The target is a protein from the Bacillaceae that contains an intracellular proteinase inhibitor BsuPI domain. Its binding site is an exposed strand and the neighbouring loops, which a 92-residue minibinder meets with its third helix and a short strand of its own.

Target sequence: MKKTLLFLCIILLSACTNKTDEGKEVTAPMEKTNQVLLKASAEGSADQAVLKLIIQNDTDIKKTFSFQTGQTYELTVLDSEGKEMYKYSKGKMFTQALREIALEPGEKKVYQEVWGYDKKVSPGEYKVIAVFLGKEKGGETLTAKGTLEIPES

Starting binder: VPKTLEEAYREADRVLNRRYADADEFAREAAELDDRLRALLAANPGNPEIRRLIASMRFFARVGVAYYRKAARDPGLGPPLRFVFPGDPRDQ

Modelled complex:
């Protein structure tokens, strides 16, 4: 349950480039990427799926993202044939709001949505597409892909 | 009356996304919410987040009134869209 705490501590200590660090060696498979990372994850059950969009500023500088609406992200679930099974924005209305979200160096934000299956869905593997709709100055939106496994009832 | 921005977001979400009998009931509840949010703004002058919440609420209230007026004339009209407030602390 707490095994991930060890890797987090190691990650924070390994900021150096291609030379031997004065601190601790990195024992985890992950290294500092010096970029903003976006990840999609999903956990399915018989009657619902929990979908997450995770954004992390893995740089040493503050990152600011600009939005043109009240929609911060999009989450889409597709079946194996590309049919849209779920879309976060469907049935919702957002403002036309210019706003910003900032991530401090090392900061991580987790956005979570629950998809309650209104109709029966087949067990199996589904694709998850996550889009963070904020843009850095001169940048494009970040997109990540994940997998959702829906178990048998 | 909400005392914090977080409480104000929760109240705005609850009031505007609840189902009402007609446009007059919705408009009355939206106007009462507006009064409560302006009281919060008066207690926290210069807070741009409160001002932004009020502006969003007023925009959604106009959309909601239009929906209920149309629903009165069209019994087959589907459910209203869910209004999503930007910066809702619950989405953090």
């Amino acid at each position: 349950m707490k095994k991930t705490l060890l890797f987090l501590c190691i990650i924070l200590l390994s900021a150096c480039t291609n030379k031997t660090d004065e601190g601790k060696e990195v024992t985890a498979p992950m290294e500092k990427t010096n970029q903003v990372l976006l990840k999609a994850s999903a956990e399915g059950s018989a009657d619902q799926a929990v979908l997450k969009l995770i954004i992390q500023n893995d740089t040493d500088i503050k990152k600011t993202f600009s939005f043109q609406t009240g929609q911060t992200y999009e989450l889409t679930v597709l079946d194996s044939e590309g049919k849209e099974m779920y879309k976060y924005s469907k049935g919702k209305m957002f403002t036309q709001a210019l706003r910003e979200i900032a991530l401090e160096p090392g900061e991580k934000k987790v956005y979570q949505e629950v998809w309650g299956y209104d109709k029966k869905v087949s067990p199996g593997e589904y694709k998850v597409i996550a889009v963070f709709l904020g843009k850095e100055k001169g940048g494009e939106t970040l997109t990540a892909k994940g997998t959702l496994e829906i178990p048998e009832s | 009356v909400p005392k914090t921005l977080e409480e104000a977001y929760r109240e705005a979400d609850r009031v505007l996304n609840r189902r009402y009998a007609d446009a007059d009931e919705f408009a009355r509840e939206a106007a009462e919410l507006d009064d409560r949010l302006r009281a919060l703004l008066a207690a926290n002058p210069g807070n741009p987040e409160i001002r932004r919440l009020i502006a969003s609420m007023r925009f959604f209230a106009r959309v909601g009134v239009a929906y209920y007026r149309k629903a009165a004339r069209d019994p087959g009209l589907g459910p209203p869209l869910r209004f999503v407030f930007p910066g809702d602390p619950r989405d953090q």

Structures and outcomes here are all computed: each verdict rests on a prediction model's score for the interface, and nothing is measured.

At the start, binder residues F59, F60 and V63 on the helix cover the target's M93 to T95. The binder's strand, R82 to V84, forms backbone hydrogen bonds with target G91 and M93. Each step mutates the parent sequence, the best design so far.

What does P86->I do in the loop just past the binder's strand? The variant is inferior by the score and is dropped. Proline rests against target G70 and R99, and isoleucine keeps both while adding T95. The contacts don't explain the setback, though proline's rigid ring may help shape the loop.

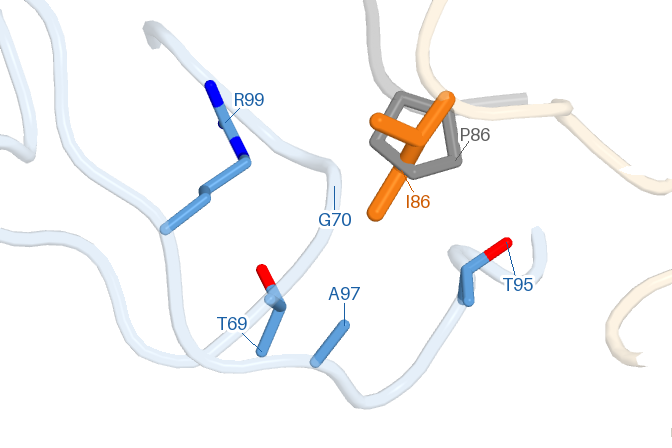
P86->I near target G70, T95 and R99, with the old side chain gray, the new one orange and target residues blue. Dashes in these pictures mark polar contacts in a single prediction; only those that persist from model to model count as bonds in the text.

How does F59->L fare on the binder's helix? It is superior by the score and becomes the parent sequence. Phenylalanine packs against target T95, while leucine reaches both T95 and M93, so the smaller hydrophobic side chain seems to fit better. Nearby, the binder's P86 trades target R99 for A97.

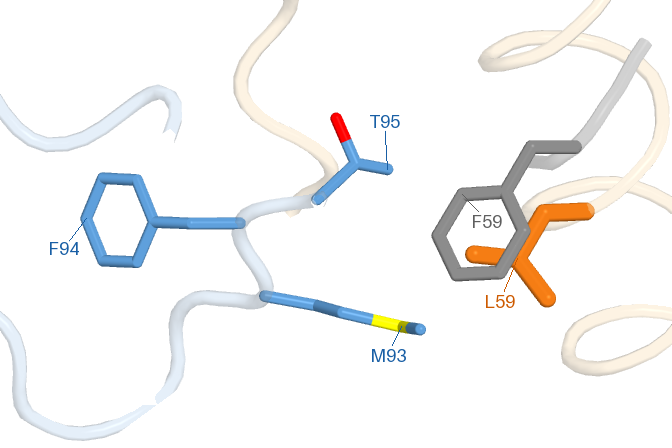
F59->L beside target M93, F94 and T95.

What happens with L59->N at the same position? The score rates it far inferior, so leucine stays. Asparagine only grazes target M93 and loses T95, the binder shifts, and its P86 leaves target A97. Asparagine is close to leucine in size but polar, which suggests that this spot needs a nonpolar side chain.

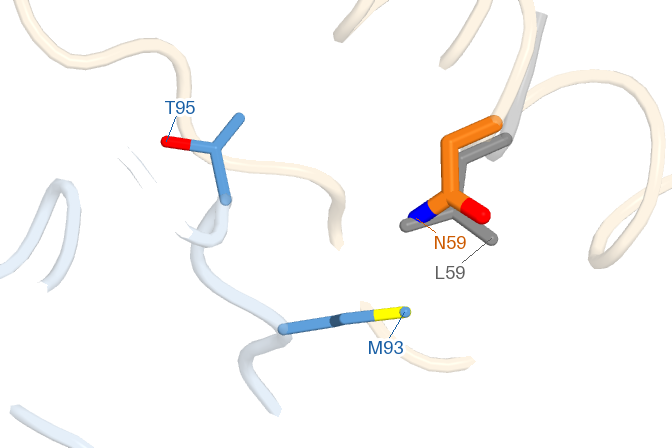
L59->N with target M93 and T95.

And D91->Y, near the binder's C-terminus? This mutation is far inferior by the score and is discarded. In the parent sequence the aspartate merely brushes target Y111, yet with tyrosine the model cannot place the binder confidently. So faint a contact does not account for the result.

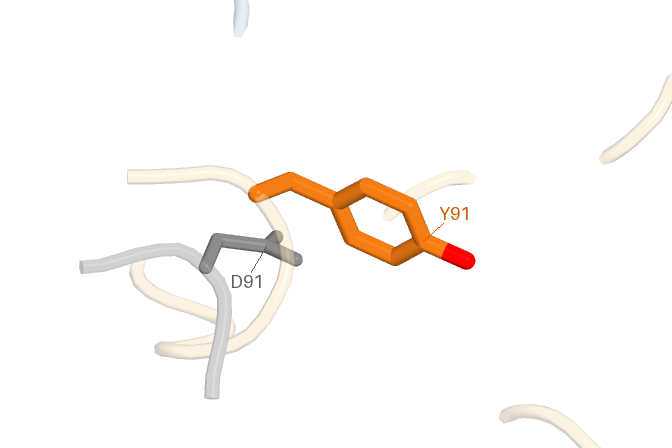
D91->Y, with the variant laid onto the parent's pose and no target residue near enough to draw.

How does P86->I behave with L59 in place? Here it is far inferior by the score, and proline remains. Proline's packing on target A97 gives way to glancing contacts with T95 and R99. Binder V84 gains a backbone hydrogen bond to target T95 and binder F85 packs there too, but binder L81 loses target M93. Both backgrounds fit the idea that the loop benefits from proline's stiffness.

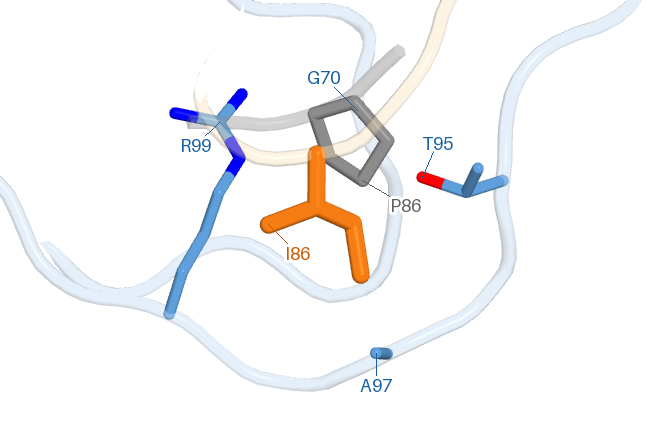
P86->I among target G70, T95, A97 and R99.

What comes of F83->W in the middle of the binder's strand? By the score it is far inferior, and it is set aside. Phenylalanine lies against target M93, whereas the tryptophan variant has no reliable docking position. The larger ring may not fit where the binder's helix and strand close around that methionine.

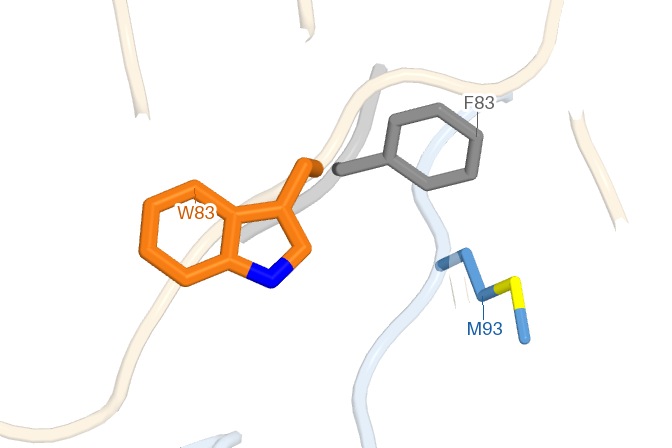
F83->W beside target M93, with the variant laid onto the parent's pose.

Does Q92->H, at the binder's last residue, make a difference? The score is about level, so the parent sequence stands. Glutamine skims target K109 and histidine skims V110, while binder R82 picks up packing against target K92. The terminal side chain appears to contribute little either way.

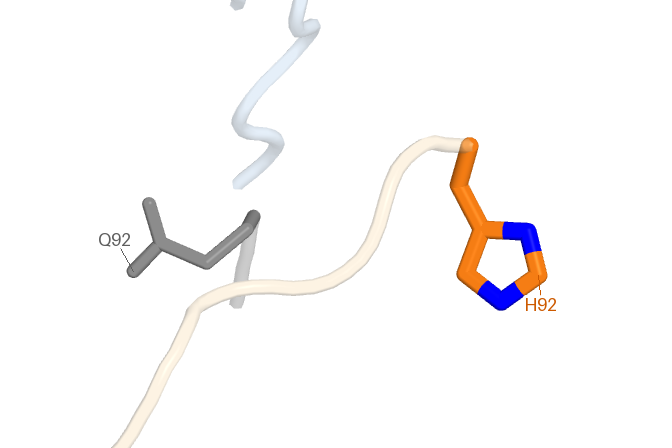
Q92->H, with the old binder laid onto the new pose and no target residue near enough to draw.

What about D91->N in the binder's tail? It proves far inferior by the score and is not kept. The light touch on target Y111 is again replaced by an uncertain pose, even though asparagine has nearly the shape of aspartate. Both replacements remove a negative charge, so that charge may matter, but the contacts do not show how.

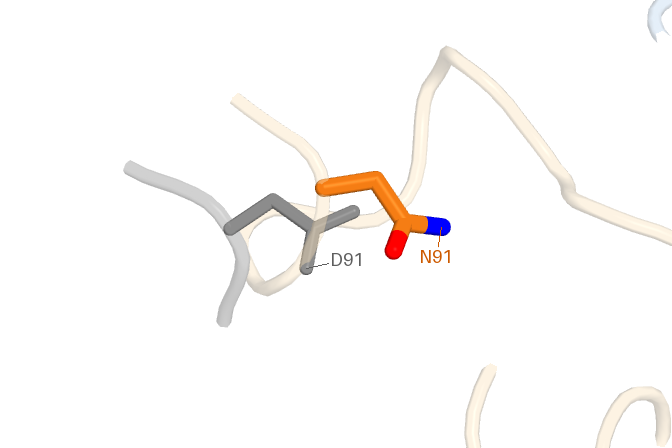
D91->N, with the variant laid onto the parent's pose and no target residue in range.

How does the binder take Q92->F? The score is essentially unchanged, and glutamine stays. Its faint contact with target K109 disappears, and phenylalanine finds no lasting partner. A chain end is often mobile, which may be why a large hydrophobic group gains nothing here.

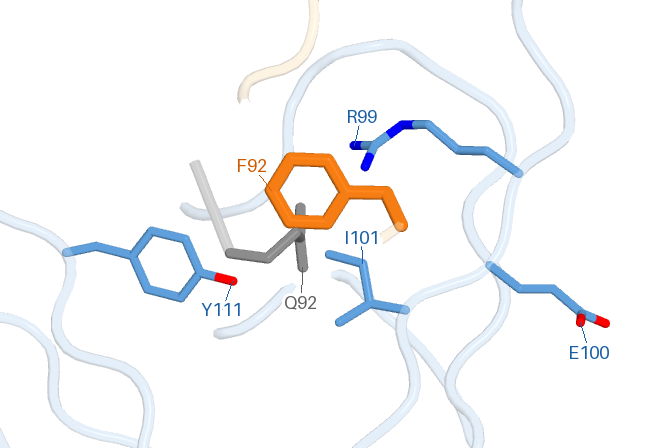
Q92->F with target R99, E100, I101 and Y111, the old binder laid onto the new pose.

What does G87->Y do in the loop after the binder's strand? The result is far inferior by the score, so glycine is retained. Glycine sits lightly against target R99, but the variant docks differently, with tyrosine just reaching target K90. The loop may need glycine's small size or its unusual backbone freedom.

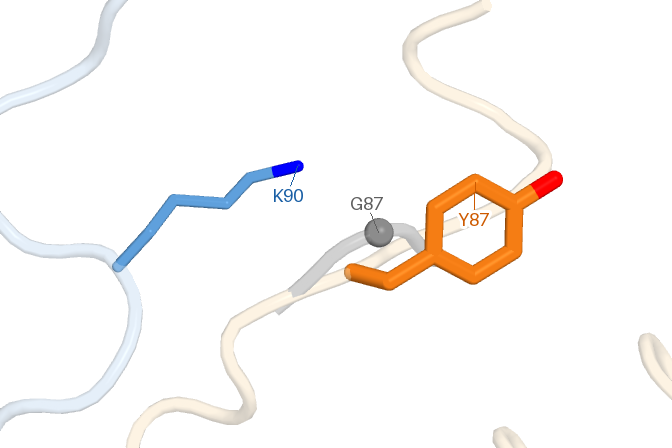
G87->Y near target K90, with the old binder laid onto the new pose.

How does R82->Y fare at the start of the binder's strand? It is far inferior by the score and goes no further. With arginine, this position makes backbone hydrogen bonds to target G91 and M93, while with tyrosine no dependable pose emerges. Tyrosine could in principle make the same bonds, so its bulky ring may be what disturbs the pairing.

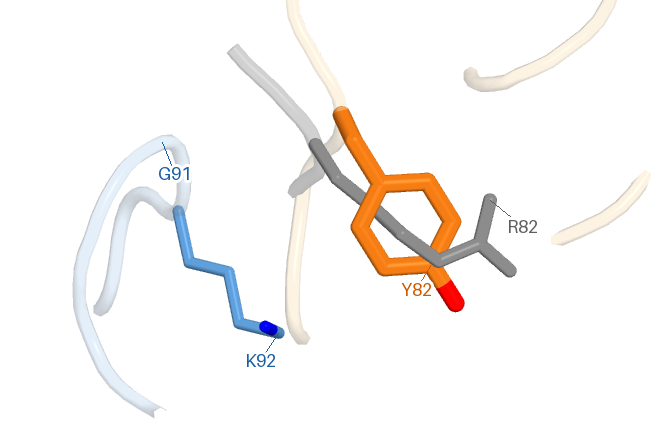
R82->Y by target G91 and K92, with the variant laid onto the parent's pose.

And R82->E at that same position? This one is superior by the score and becomes the parent sequence. Glutamate keeps both backbone hydrogen bonds, packs against target K92 and forms a salt bridge with it. Swapping a positive charge for a negative one beside a lysine plausibly explains the gain, and the tyrosine variant suggests that just removing the charge is not enough. On the binder's helix, E49 and R52 now also pack against target L98, and E49 hydrogen-bonds to its backbone.

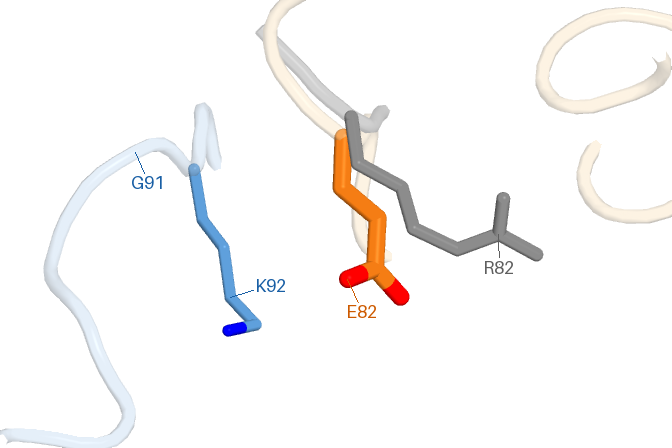
R82->E by target G91 and K92.

What follows from R52->V on the binder's helix? The variant is inferior by the score, and arginine stays. Arginine lies along target Q96 and L98, whereas valine holds no consistent contact, probably because it is too short. Binder E49 also loses its hold on target L98, and binder P86 loses target G70.

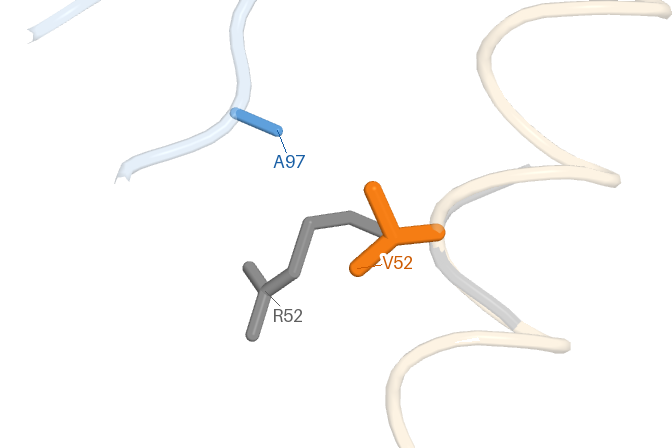
R52->V near target A97, with the old binder laid onto the new pose.

What about E49->L, one helical turn earlier? It comes out inferior by the score and is dropped. Glutamate packs against target L98 and hydrogen-bonds to its backbone. Leucine's side chain cannot make that bond and stays out of steady contact, which likely accounts for the loss. Binder R52 trades its packing on L98 for a hydrogen bond to that backbone. Farther along, binder L81 moves from target M93 to K92, and binder V84 loses its backbone bond with target T95.

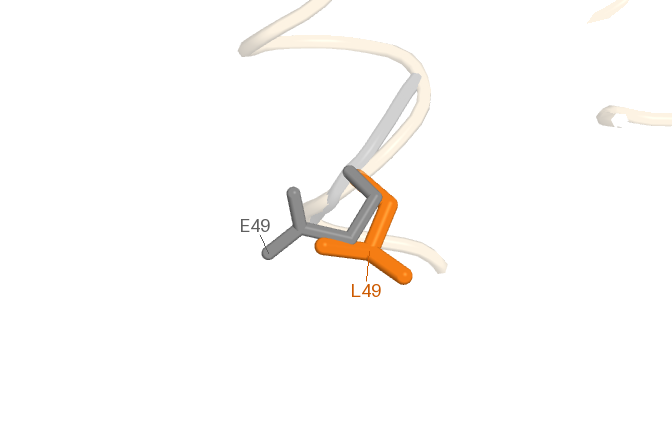
E49->L, with the old binder laid onto the new pose and no target residue close enough to show.

How does the binder respond to R52->L? The score finds it about equal, so the parent sequence is unchanged. Leucine gives up target Q96 but still packs against L98. Taken with the valine result, this suggests that reaching L98 matters more than carrying a positive charge.

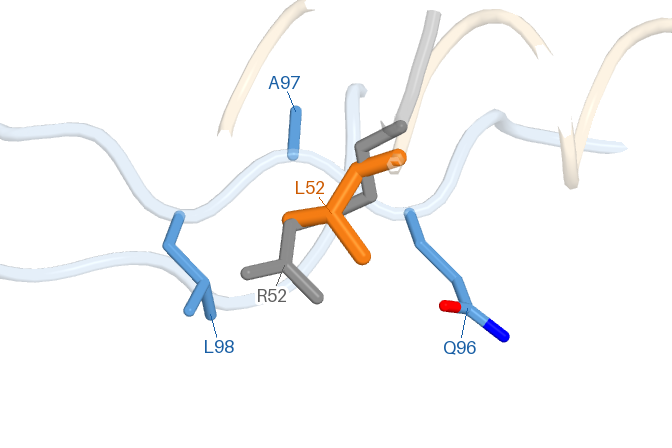
R52->L with target Q96, A97 and L98.

What does P89->A do in the binder's tail? It is superior by the score and is carried forward. Proline packs against target K109 and Y111, while alanine has no persistent contact with the target. Losing contacts does not explain a gain, although a freer tail might let the rest of the interface settle.

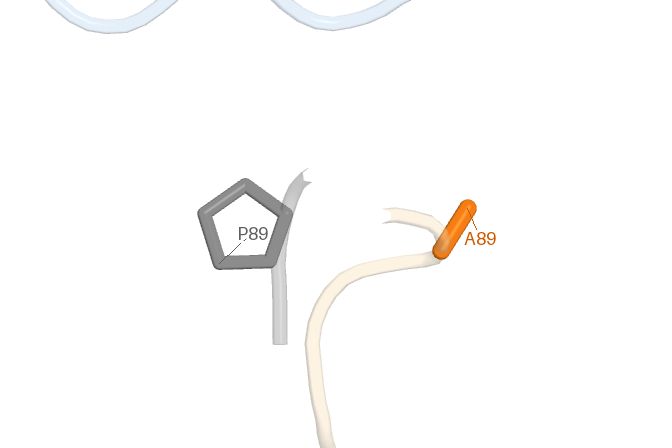
P89->A, with the old binder laid onto the new pose and no target residue near enough to draw.

The best design overall carries F59->L, R82->E and P89->A. It is far superior to the starting binder by the score, and its interface is predicted with confidence.

Final binder: VPKTLEEAYREADRVLNRRYADADEFAREAAELDDRLRALLAANPGNPEIRRLIASMRLFARVGVAYYRKAARDPGLGPPLEFVFPGDARDQ

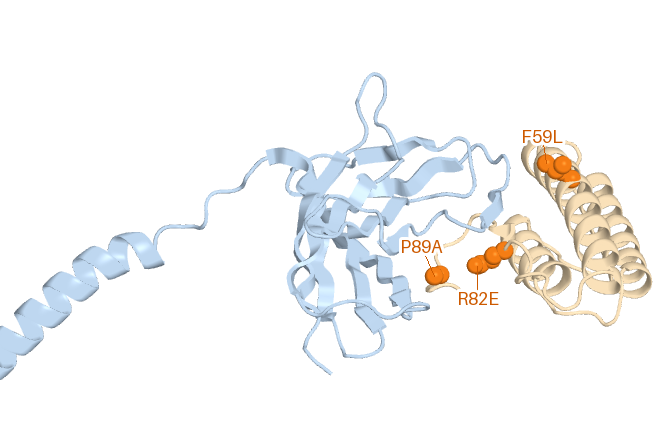
The final complex, with the target pale blue, the binder pale orange and the side chains that differ from the start as orange spheres.

For this target, the predictions favor a binder that pairs a strand with the backbone at target G91, M93 and T95, and surrounds M93 with hydrophobic side chains. Binder L59, F60, V63, L81 and F83 form that cluster, and V84 packs against target K92 and F94. Leucine is preferred at binder position 59, and glutamate at 82, opposite the target's lysine.

Along the helix, the modelled interface uses binder S56 to hydrogen-bond to the backbone of target Q96. It also favors a hydrogen-bonding side chain at binder position 49 and one long enough to reach target L98 at 52. After the strand, the predictions support keeping binder P86, G87 and D91 and placing alanine at 89, while 92 tolerates both changes tried. They argue against asparagine at binder position 59, valine at 52, leucine at 49, bulkier rings at 82, 83 or 87, and neutral replacements for the aspartate at 91.